Side-chain changes in a minibinder against a high-potential iron-sulfur protein

The target is a high-potential iron-sulfur protein from Betaproteobacteria.

Target sequence: MQTSRRQFMIVAASLASSAALLSKESQAAEMLSESDPTAQTLGYKENATKVDKAKFPKYQAGEACDNCSLYQGKAGAANGPCPIYAGKLVAAKGWCNAYVKKA

Starting binder sequence: SSYMEVEADNSTFKFAGNFDEREIEKIIKKGFELLEENKDEPAGVFRFKLDDKEYVLVRLYDKDKGKVKFIAVKLPPQ

The predicted pose of the binder on its target:
Amino acid sequence: MQTSRRQFMIVAASLASSAALLSKESQAAEMLSESDPTAQTLGYKENATKVDKAKFPKYQAGEACDNCSLYQGKAGAANGPCPIYAGKLVAAKGWCNAYVKKA
Amino acid sequence: SSYMEVEADNSTFKFAGNFDEREIEKIIKKGFELLEENKDEPAGVFRFKLDDKEYVLVRLYDKDKGKVKFIAVKLPPQ
Repeated sequence: MQTSRRQFMIVAASLASSAALLSKESQAAEMLSESDPTAQTLGYKENATKVDKAKFPKYQAGEACDNCSLYQGKAGAANGPCPIYAGKLVAAKGWCNAYVKKA
Repeated sequence: SSYMEVEADNSTFKFAGNFDEREIEKIIKKGFELLEENKDEPAGVFRFKLDDKEYVLVRLYDKDKGKVKFIAVKLPPQ
């Protein structure tokens, strides 16, 4: 059913790129800025209650990074890493449009 | 935390975490399907299943530059 040529175009080039040196740019101490381009596109706020609901209508009260499936902070911590932002620290009480409720 | 980047057509895929070759190929295919189906949205967040694993794919589309960026993350098994 999906006999698209798109499936074959690109994989070889990708492996050459991953063979190049990947600099580990540790950002473990760096807080995500609300002005970061990806953060702005996803509507990230350090305080979830300040989310612009008109722009991000999926936001529901009670949603925050510390109850998001993607959040990698420890329970009770004020902030923690998020893979969406290359491991930068997001505020535990923040929110962005990539929010996924924990199961 | 490290990213692996893959350039595919007019898109860049950033894979956050460890992904094997089979996962990478399937996620790139999924990203192109999402371009076909949701071309009018400048940003999108898509949760989907491949085999028995769940993923999130964030699509960031800049219409002015004609470029698409994807960020792929695995959901924990739960």

All structures and outcomes described here are computed predictions, not measurements, and real binding may differ.

With V58→A and V73→K in the starting binder, the initial template, predicted binding weakens sharply. In the template, these strand valines meet nonpolar side chains, V58 against target L42 and V73 against target L70 and P83. The variant cannot be placed reliably on the target. Alanine removes hydrophobic surface and lysine brings charge to a nonpolar patch, so either could be responsible.

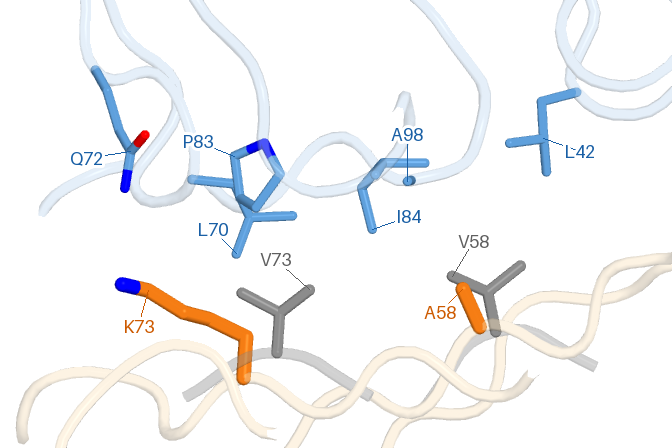
V58→A and V73→K near target L42, L70 and P83, with old side chains gray, new ones orange and target residues blue. Throughout, dashed lines are the polar contacts of just the one model drawn; the text follows the consensus of the predictions, so the two can differ.

The binder bearing Y3→H and E25→V is predicted to perform like the template, which is retained. Binder Y3 lies against target A86 and hydrogen-bonds to the backbone of target P83 and A86. Histidine keeps none of this, and the binder shifts, while helix position 25 stays off the interface. The tyrosine's hydrogen bonding therefore seems dispensable here.

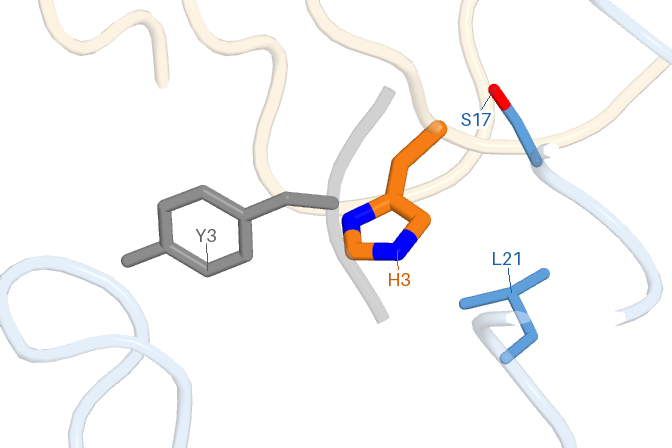
Y3→H near target S17 and L21, with the old binder superimposed on the new pose.

Once Y3→F, K26→R and L60→M are introduced, the modelled interaction strengthens, and this variant becomes the template. Lacking the hydroxyl, binder F3 gives up the backbone hydrogen bonding but still rests on target A86. Binder M60 touches target T38 and T41 as leucine did, and helix position 26 remains clear of the target. Flexible methionine may suit the slightly different pose that results, but no change is isolated.

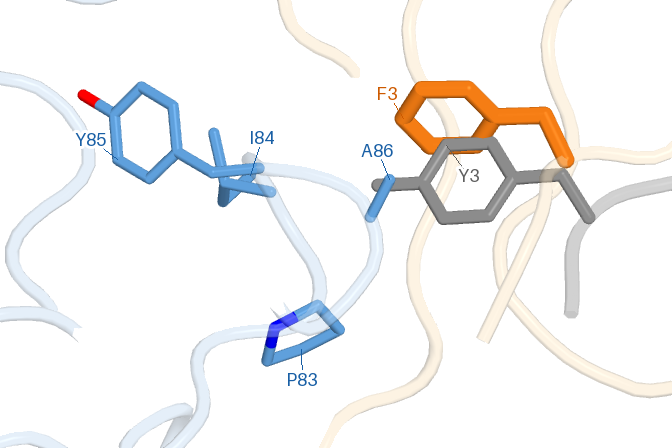
Y3→F beside target P83, I84, Y85 and A86.

The combination of S1→L, F3→L and V45→A is predicted to be unfavorable for binding. Neither new leucine holds the target, so the contact of binder F3 with target A86 disappears, although binder A45 still reaches target A98. As the binder shifts, its L75 leaves target L70 and V100, and its R47 gains hydrogen bonds to target S69 and the K101 backbone. These polar gains apparently fail to offset the lost nonpolar contact.

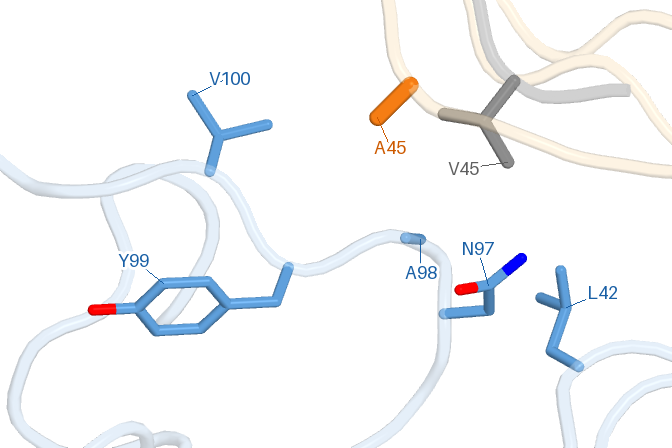
V45→A near target L42, A98 and V100.

Set against the template, the variant with L34→F and A43→I is superior in predicted binding and replaces it. Binder A43 only grazes the target, whereas the larger, branched isoleucine settles against target L42 and N97. Binder V56 gains target L70 and V100, and binder V58 trades target L42 for A98, while binder M60 and L75 lose target T38 and L70, respectively. Better filling at loop position 43 is the likely benefit, though F34, in the helix away from the target, could act indirectly.

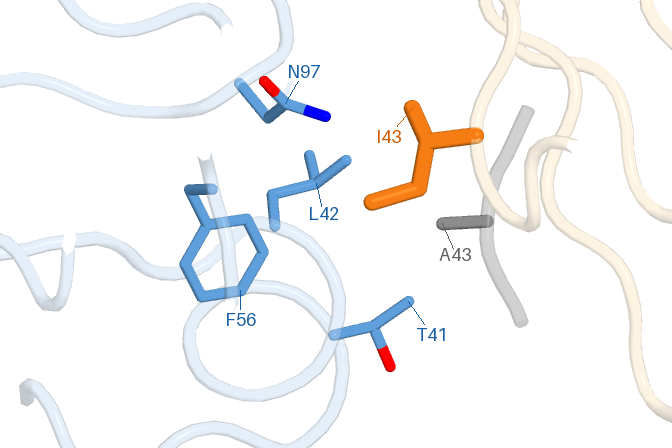
A43→I among target T41, L42, F56 and N97.

With S2→N, F3→Y and I43→V in place, the binder is expected to underperform the template. Binder Y3 still meets target A86 and binder V43 still meets target L42 and N97, while position 2 loses only a marginal touch on target A86. The contacts explain little, although valine, a carbon shorter than isoleucine, may fill its site less completely.

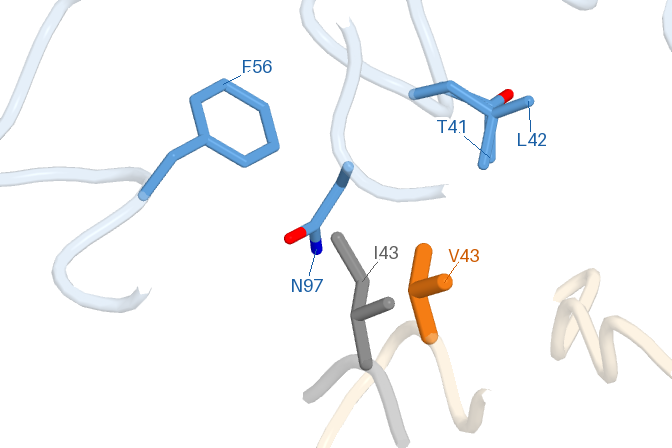
I43→V among target T41, L42, F56 and N97.

With A16→L, I43→V and I71→A, computed binding falls steeply, and no dependable complex emerges. In the template, binder A16 sits against target P83 and binder I71 against target I84. Leucine may crowd the proline, and alanine may leave a gap beside the isoleucine. The previous variant still docks with V43, which points toward positions 16 and 71 without separating them.

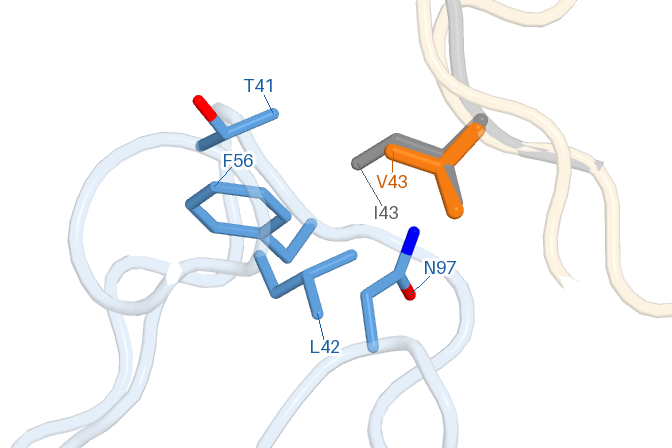
I43→V near target L42 and N97, with the variant superimposed on the template's pose.

The binder bearing F3→Y, I43→A and R47→K falls far below the template in the predictions. Binder Y3 keeps target A86, and position 47 is peripheral with either side chain. Alanine at 43, however, lets go of target L42 and N97. The binder shifts, and its V56 and V58 lose target V100 and A98 as older contacts return. This largely reverses the rearrangement that accompanied A43→I, supporting a role for isoleucine in seating the binder.

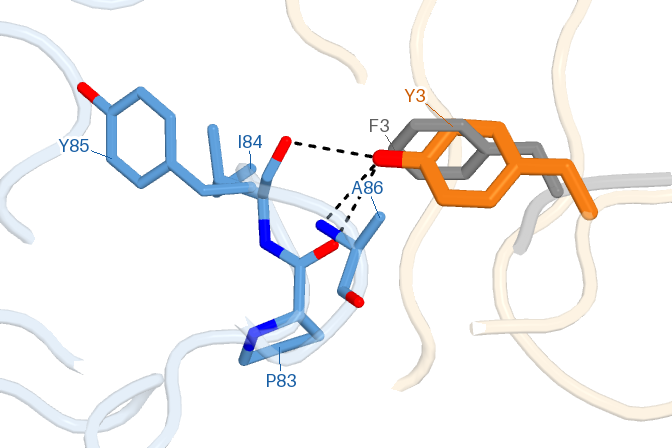
F3→Y beside target P83, I84, Y85 and A86.

Once M60→S and V73→I are introduced, the predicted interaction weakens greatly, leaving the binder's position uncertain. In the template, binder M60 covers target T41 and L42, a surface that small, polar serine is poorly suited to reach. Isoleucine preserves the chemistry of binder V73 but may be too large for the space beside target L70 and P83.

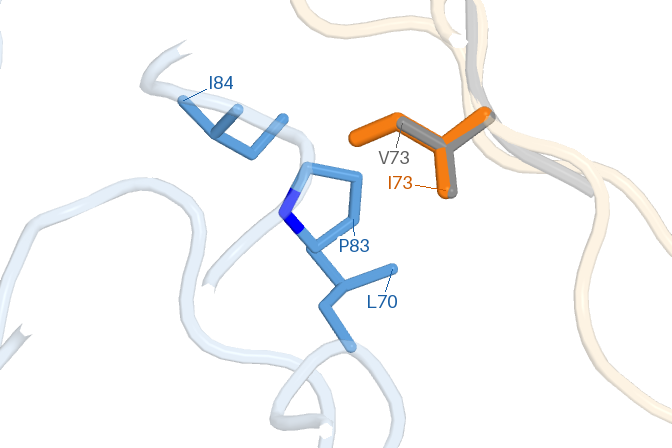
V73→I near target L70, P83 and I84, with the variant superimposed on the template's pose.

Together, M60→L, I71→R and V73→K are strongly unfavorable for modelled binding, and no credible pose is found. Leucine at 60 is compatible with docking in the starting binder, so the new charges are the likelier cause. They replace neighboring strand residues that face target I84, L70 and P83, where burying a charge would shed water with little compensation.

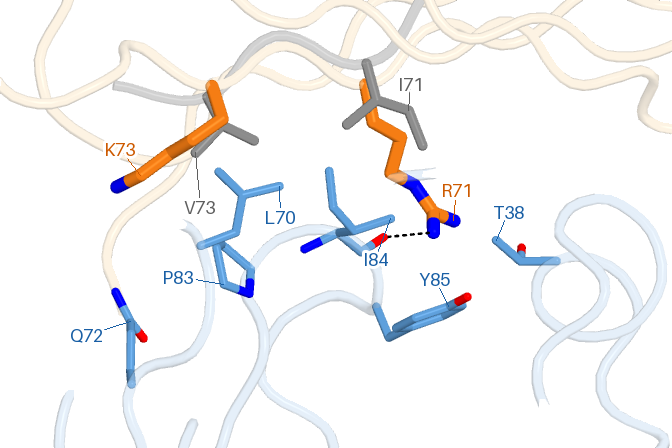
I71→R and V73→K near target L70, P83 and I84.

The variant with A16→L, I43→F and V45→M proves far inferior to the template in computed binding, with no well-defined complex. Each change enlarges a binder residue already in contact: A16 with target P83, I43 with target L42 and N97, and V45 with target A98. Crowding is a plausible cause, since added hydrophobic bulk helps only where there is room.

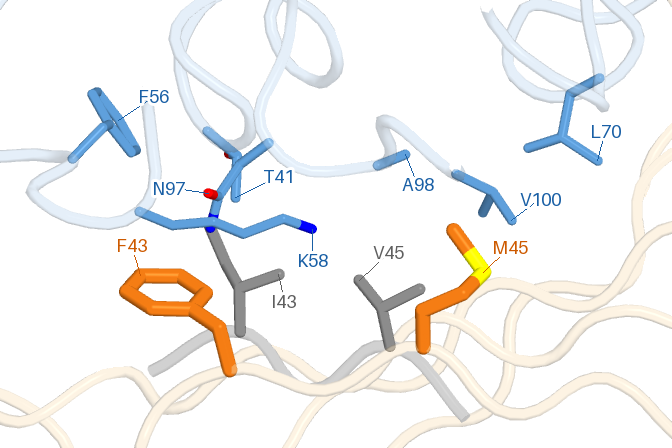
I43→F and V45→M near target F56, N97, A98 and V100.

With S2→M and P76→H in place, the binder is predicted to match the template, and neither change is kept. Binder position 2 exchanges a faint contact with target A86 for one with target A12, and position 76 loses its light touch on target S69. Both lie near the binder's ends and seem to contribute little.

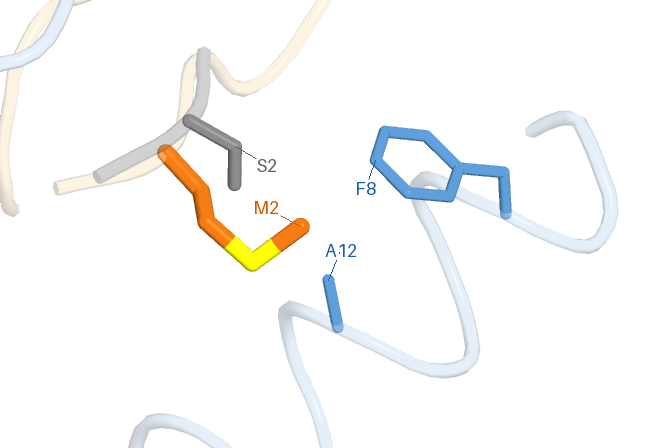
S2→M near target F8 and A12, with the old binder superimposed on the new pose.

With A16→M, V58→I and M60→L, expected binding declines. Binder M16 meets target A86 instead of P83, and binder F3 loses A86 as binder S1 picks it up. Binder I58 keeps target I84 and A98, but L60 holds target T41 without L42, and binder V73 loses target L70. Extra bulk at 16 or 58 may disturb neighboring contacts, and leucine may lack methionine's reach.

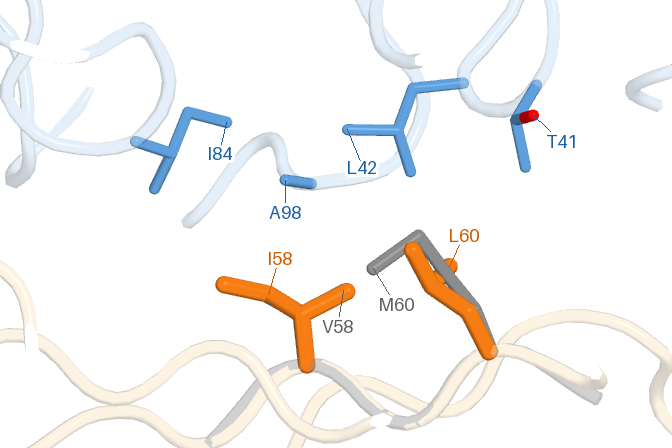
V58→I and M60→L near target T41, L42, I84 and A98, with the old binder superimposed on the new pose.

The binder bearing I43→F and L75→H is predicted to underperform the template by a wide margin. Binder F43 keeps target L42 but loses N97, and binder H75 hydrogen-bonds to target S69, which leucine simply leans against. Binder K69 also gains a hydrogen bond to target T38, and binder P77 reaches target L70 and Q72. These gains leave the large decline unexplained, though a rigid ring may fit position 43 poorly.

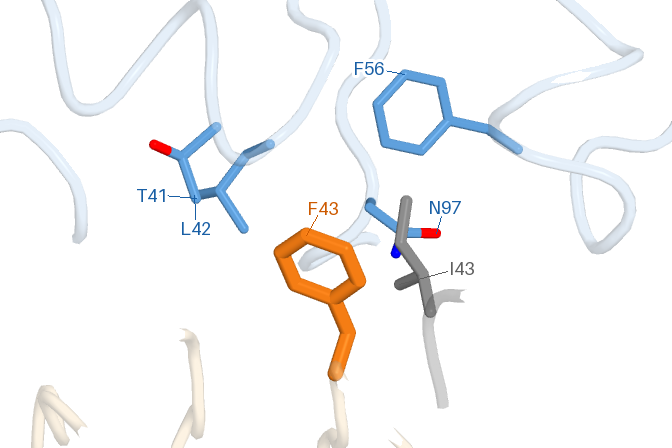
I43→F among target T41, L42, F56 and N97.

Once D40→H, R47→K and K49→R are introduced, the computed interaction grows stronger, and all three changes enter the template. Binder positions 40 and 49 stay off the target, and K47 only brushes target V100. The gains lie elsewhere, as binder M60 regains target T38 and binder K69 hydrogen-bonds to it. The effect appears indirect, and the contacts do not reveal which change produces it.

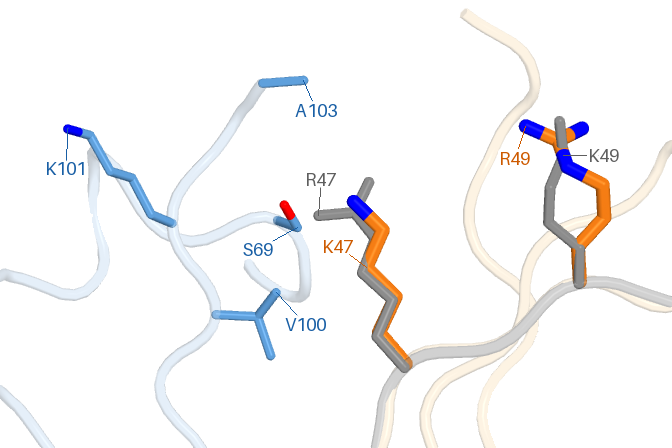
R47→K and K49→R near target S69, V100, K101 and A103.

The set M60→L, V73→F and P76→Q is highly unfavorable for predicted binding and yields no trustworthy pose. In the template, binder M60 spans target T38, T41 and L42, while binder P76 makes no lasting contact. Because other binders with L60 do dock, the likelier problem is the phenylalanine ring, which may overfill valine's site against target L70 and P83.

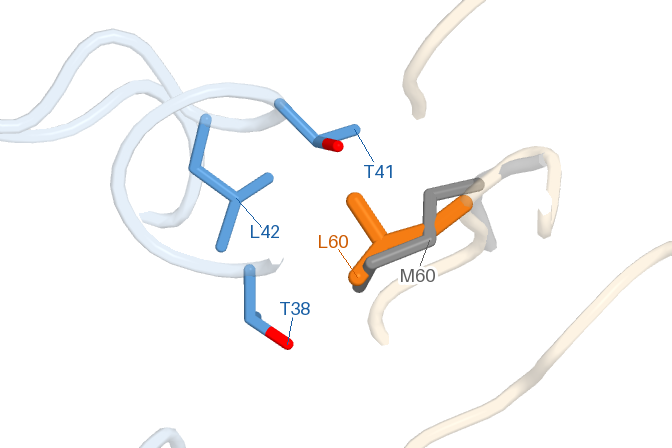
M60→L near target T38, T41 and L42, with the variant superimposed on the template's pose.

Compared with the template, the variant with F3→H and E33→D is inferior in modelled binding. Binder H3 leaves target A86, the pose moves, and binder K69 loses its hydrogen bond to target T38. Helix position 33 is off the interface throughout. Histidine made little difference when it replaced tyrosine, so the decline may reflect a particular benefit of phenylalanine's nonpolar ring, though D33 could contribute.

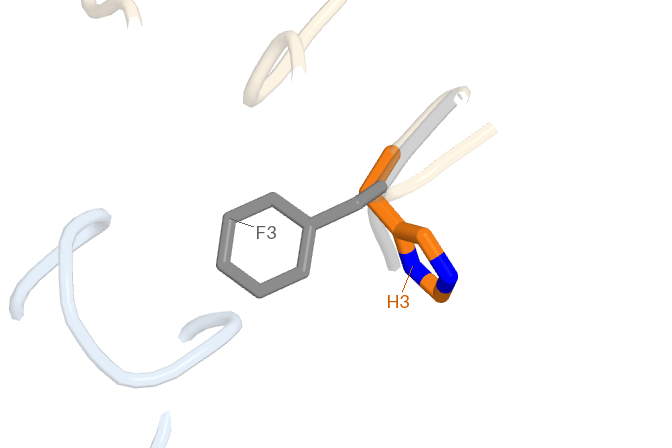
F3→H, with the old binder superimposed on the new pose and no target residue near enough to draw.

With S1→Y, Y61→N and L75→F in place, the binder is expected to fall far short of the template. Binder Y1 spreads over target P83, A86 and G87, N61 loses tyrosine's slight contact with target T41, and F75 keeps target S69. The binder shifts, and although its V73 gains target I84, its V58 loses target I84 and A98 and its K69 loses target T38. New contact at the edge seems to come at the expense of the center.

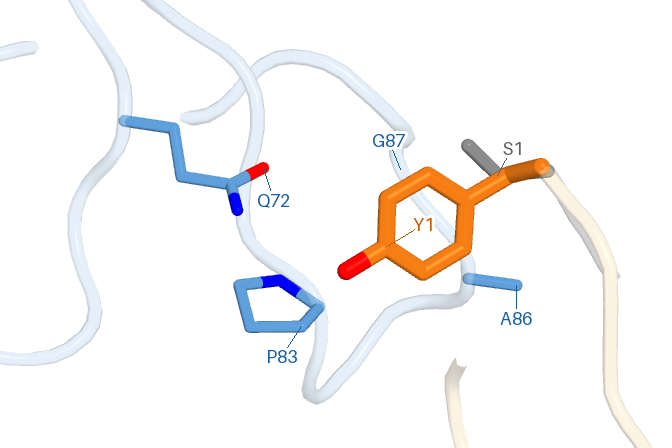
S1→Y near target Q72, P83, A86 and G87.

The best design overall carries Y3→F, K26→R, L34→F, D40→H, A43→I, R47→K, K49→R and L60→M. Its interface is modelled with confidence, and its predicted binding is far better than that of the starting binder.

Final binder sequence: SSFMEVEADNSTFKFAGNFDEREIERIIKKGFEFLEENKHEPIGVFKFRLDDKEYVLVRMYDKDKGKVKFIAVKLPPQ

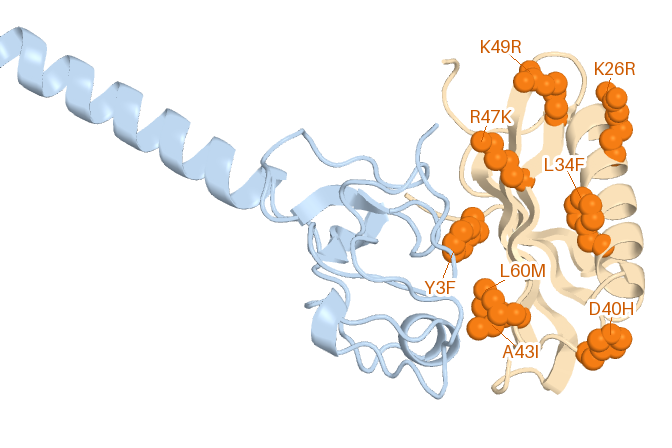
The final complex, with the target pale blue, the binder pale orange and side chains that differ from the start as orange spheres.

Against this target, the predictions favor a mostly nonpolar binder face with closely fitted side chains, although changes made in groups leave individual preferences as inferences. Compact aliphatic strand residues carry the center: binder V45 on target A98, V56 on L70 and V100, V58 on I84 and A98, I71 on I84, and V73 on L70 and P83. Flexible binder M60 covers target T38, T41 and L42, supported by a hydrogen bond from binder K69 to T38. In the binder's loops, the predictions favor isoleucine at 43 against target L42 and N97, phenylalanine at 3 against A86, small alanine at 16 against P83, and leucine at 75 beside S69.

The predictions argue against charge at binder positions 71 and 73, added bulk at 16 and 73, and either smaller or aromatic residues at 43. Variants that shrink 45, 58, 60 or 71 also fare worse. Extra hydrogen bonds or contacts at the rim are not expected to make up for a poorer fit in the nonpolar center.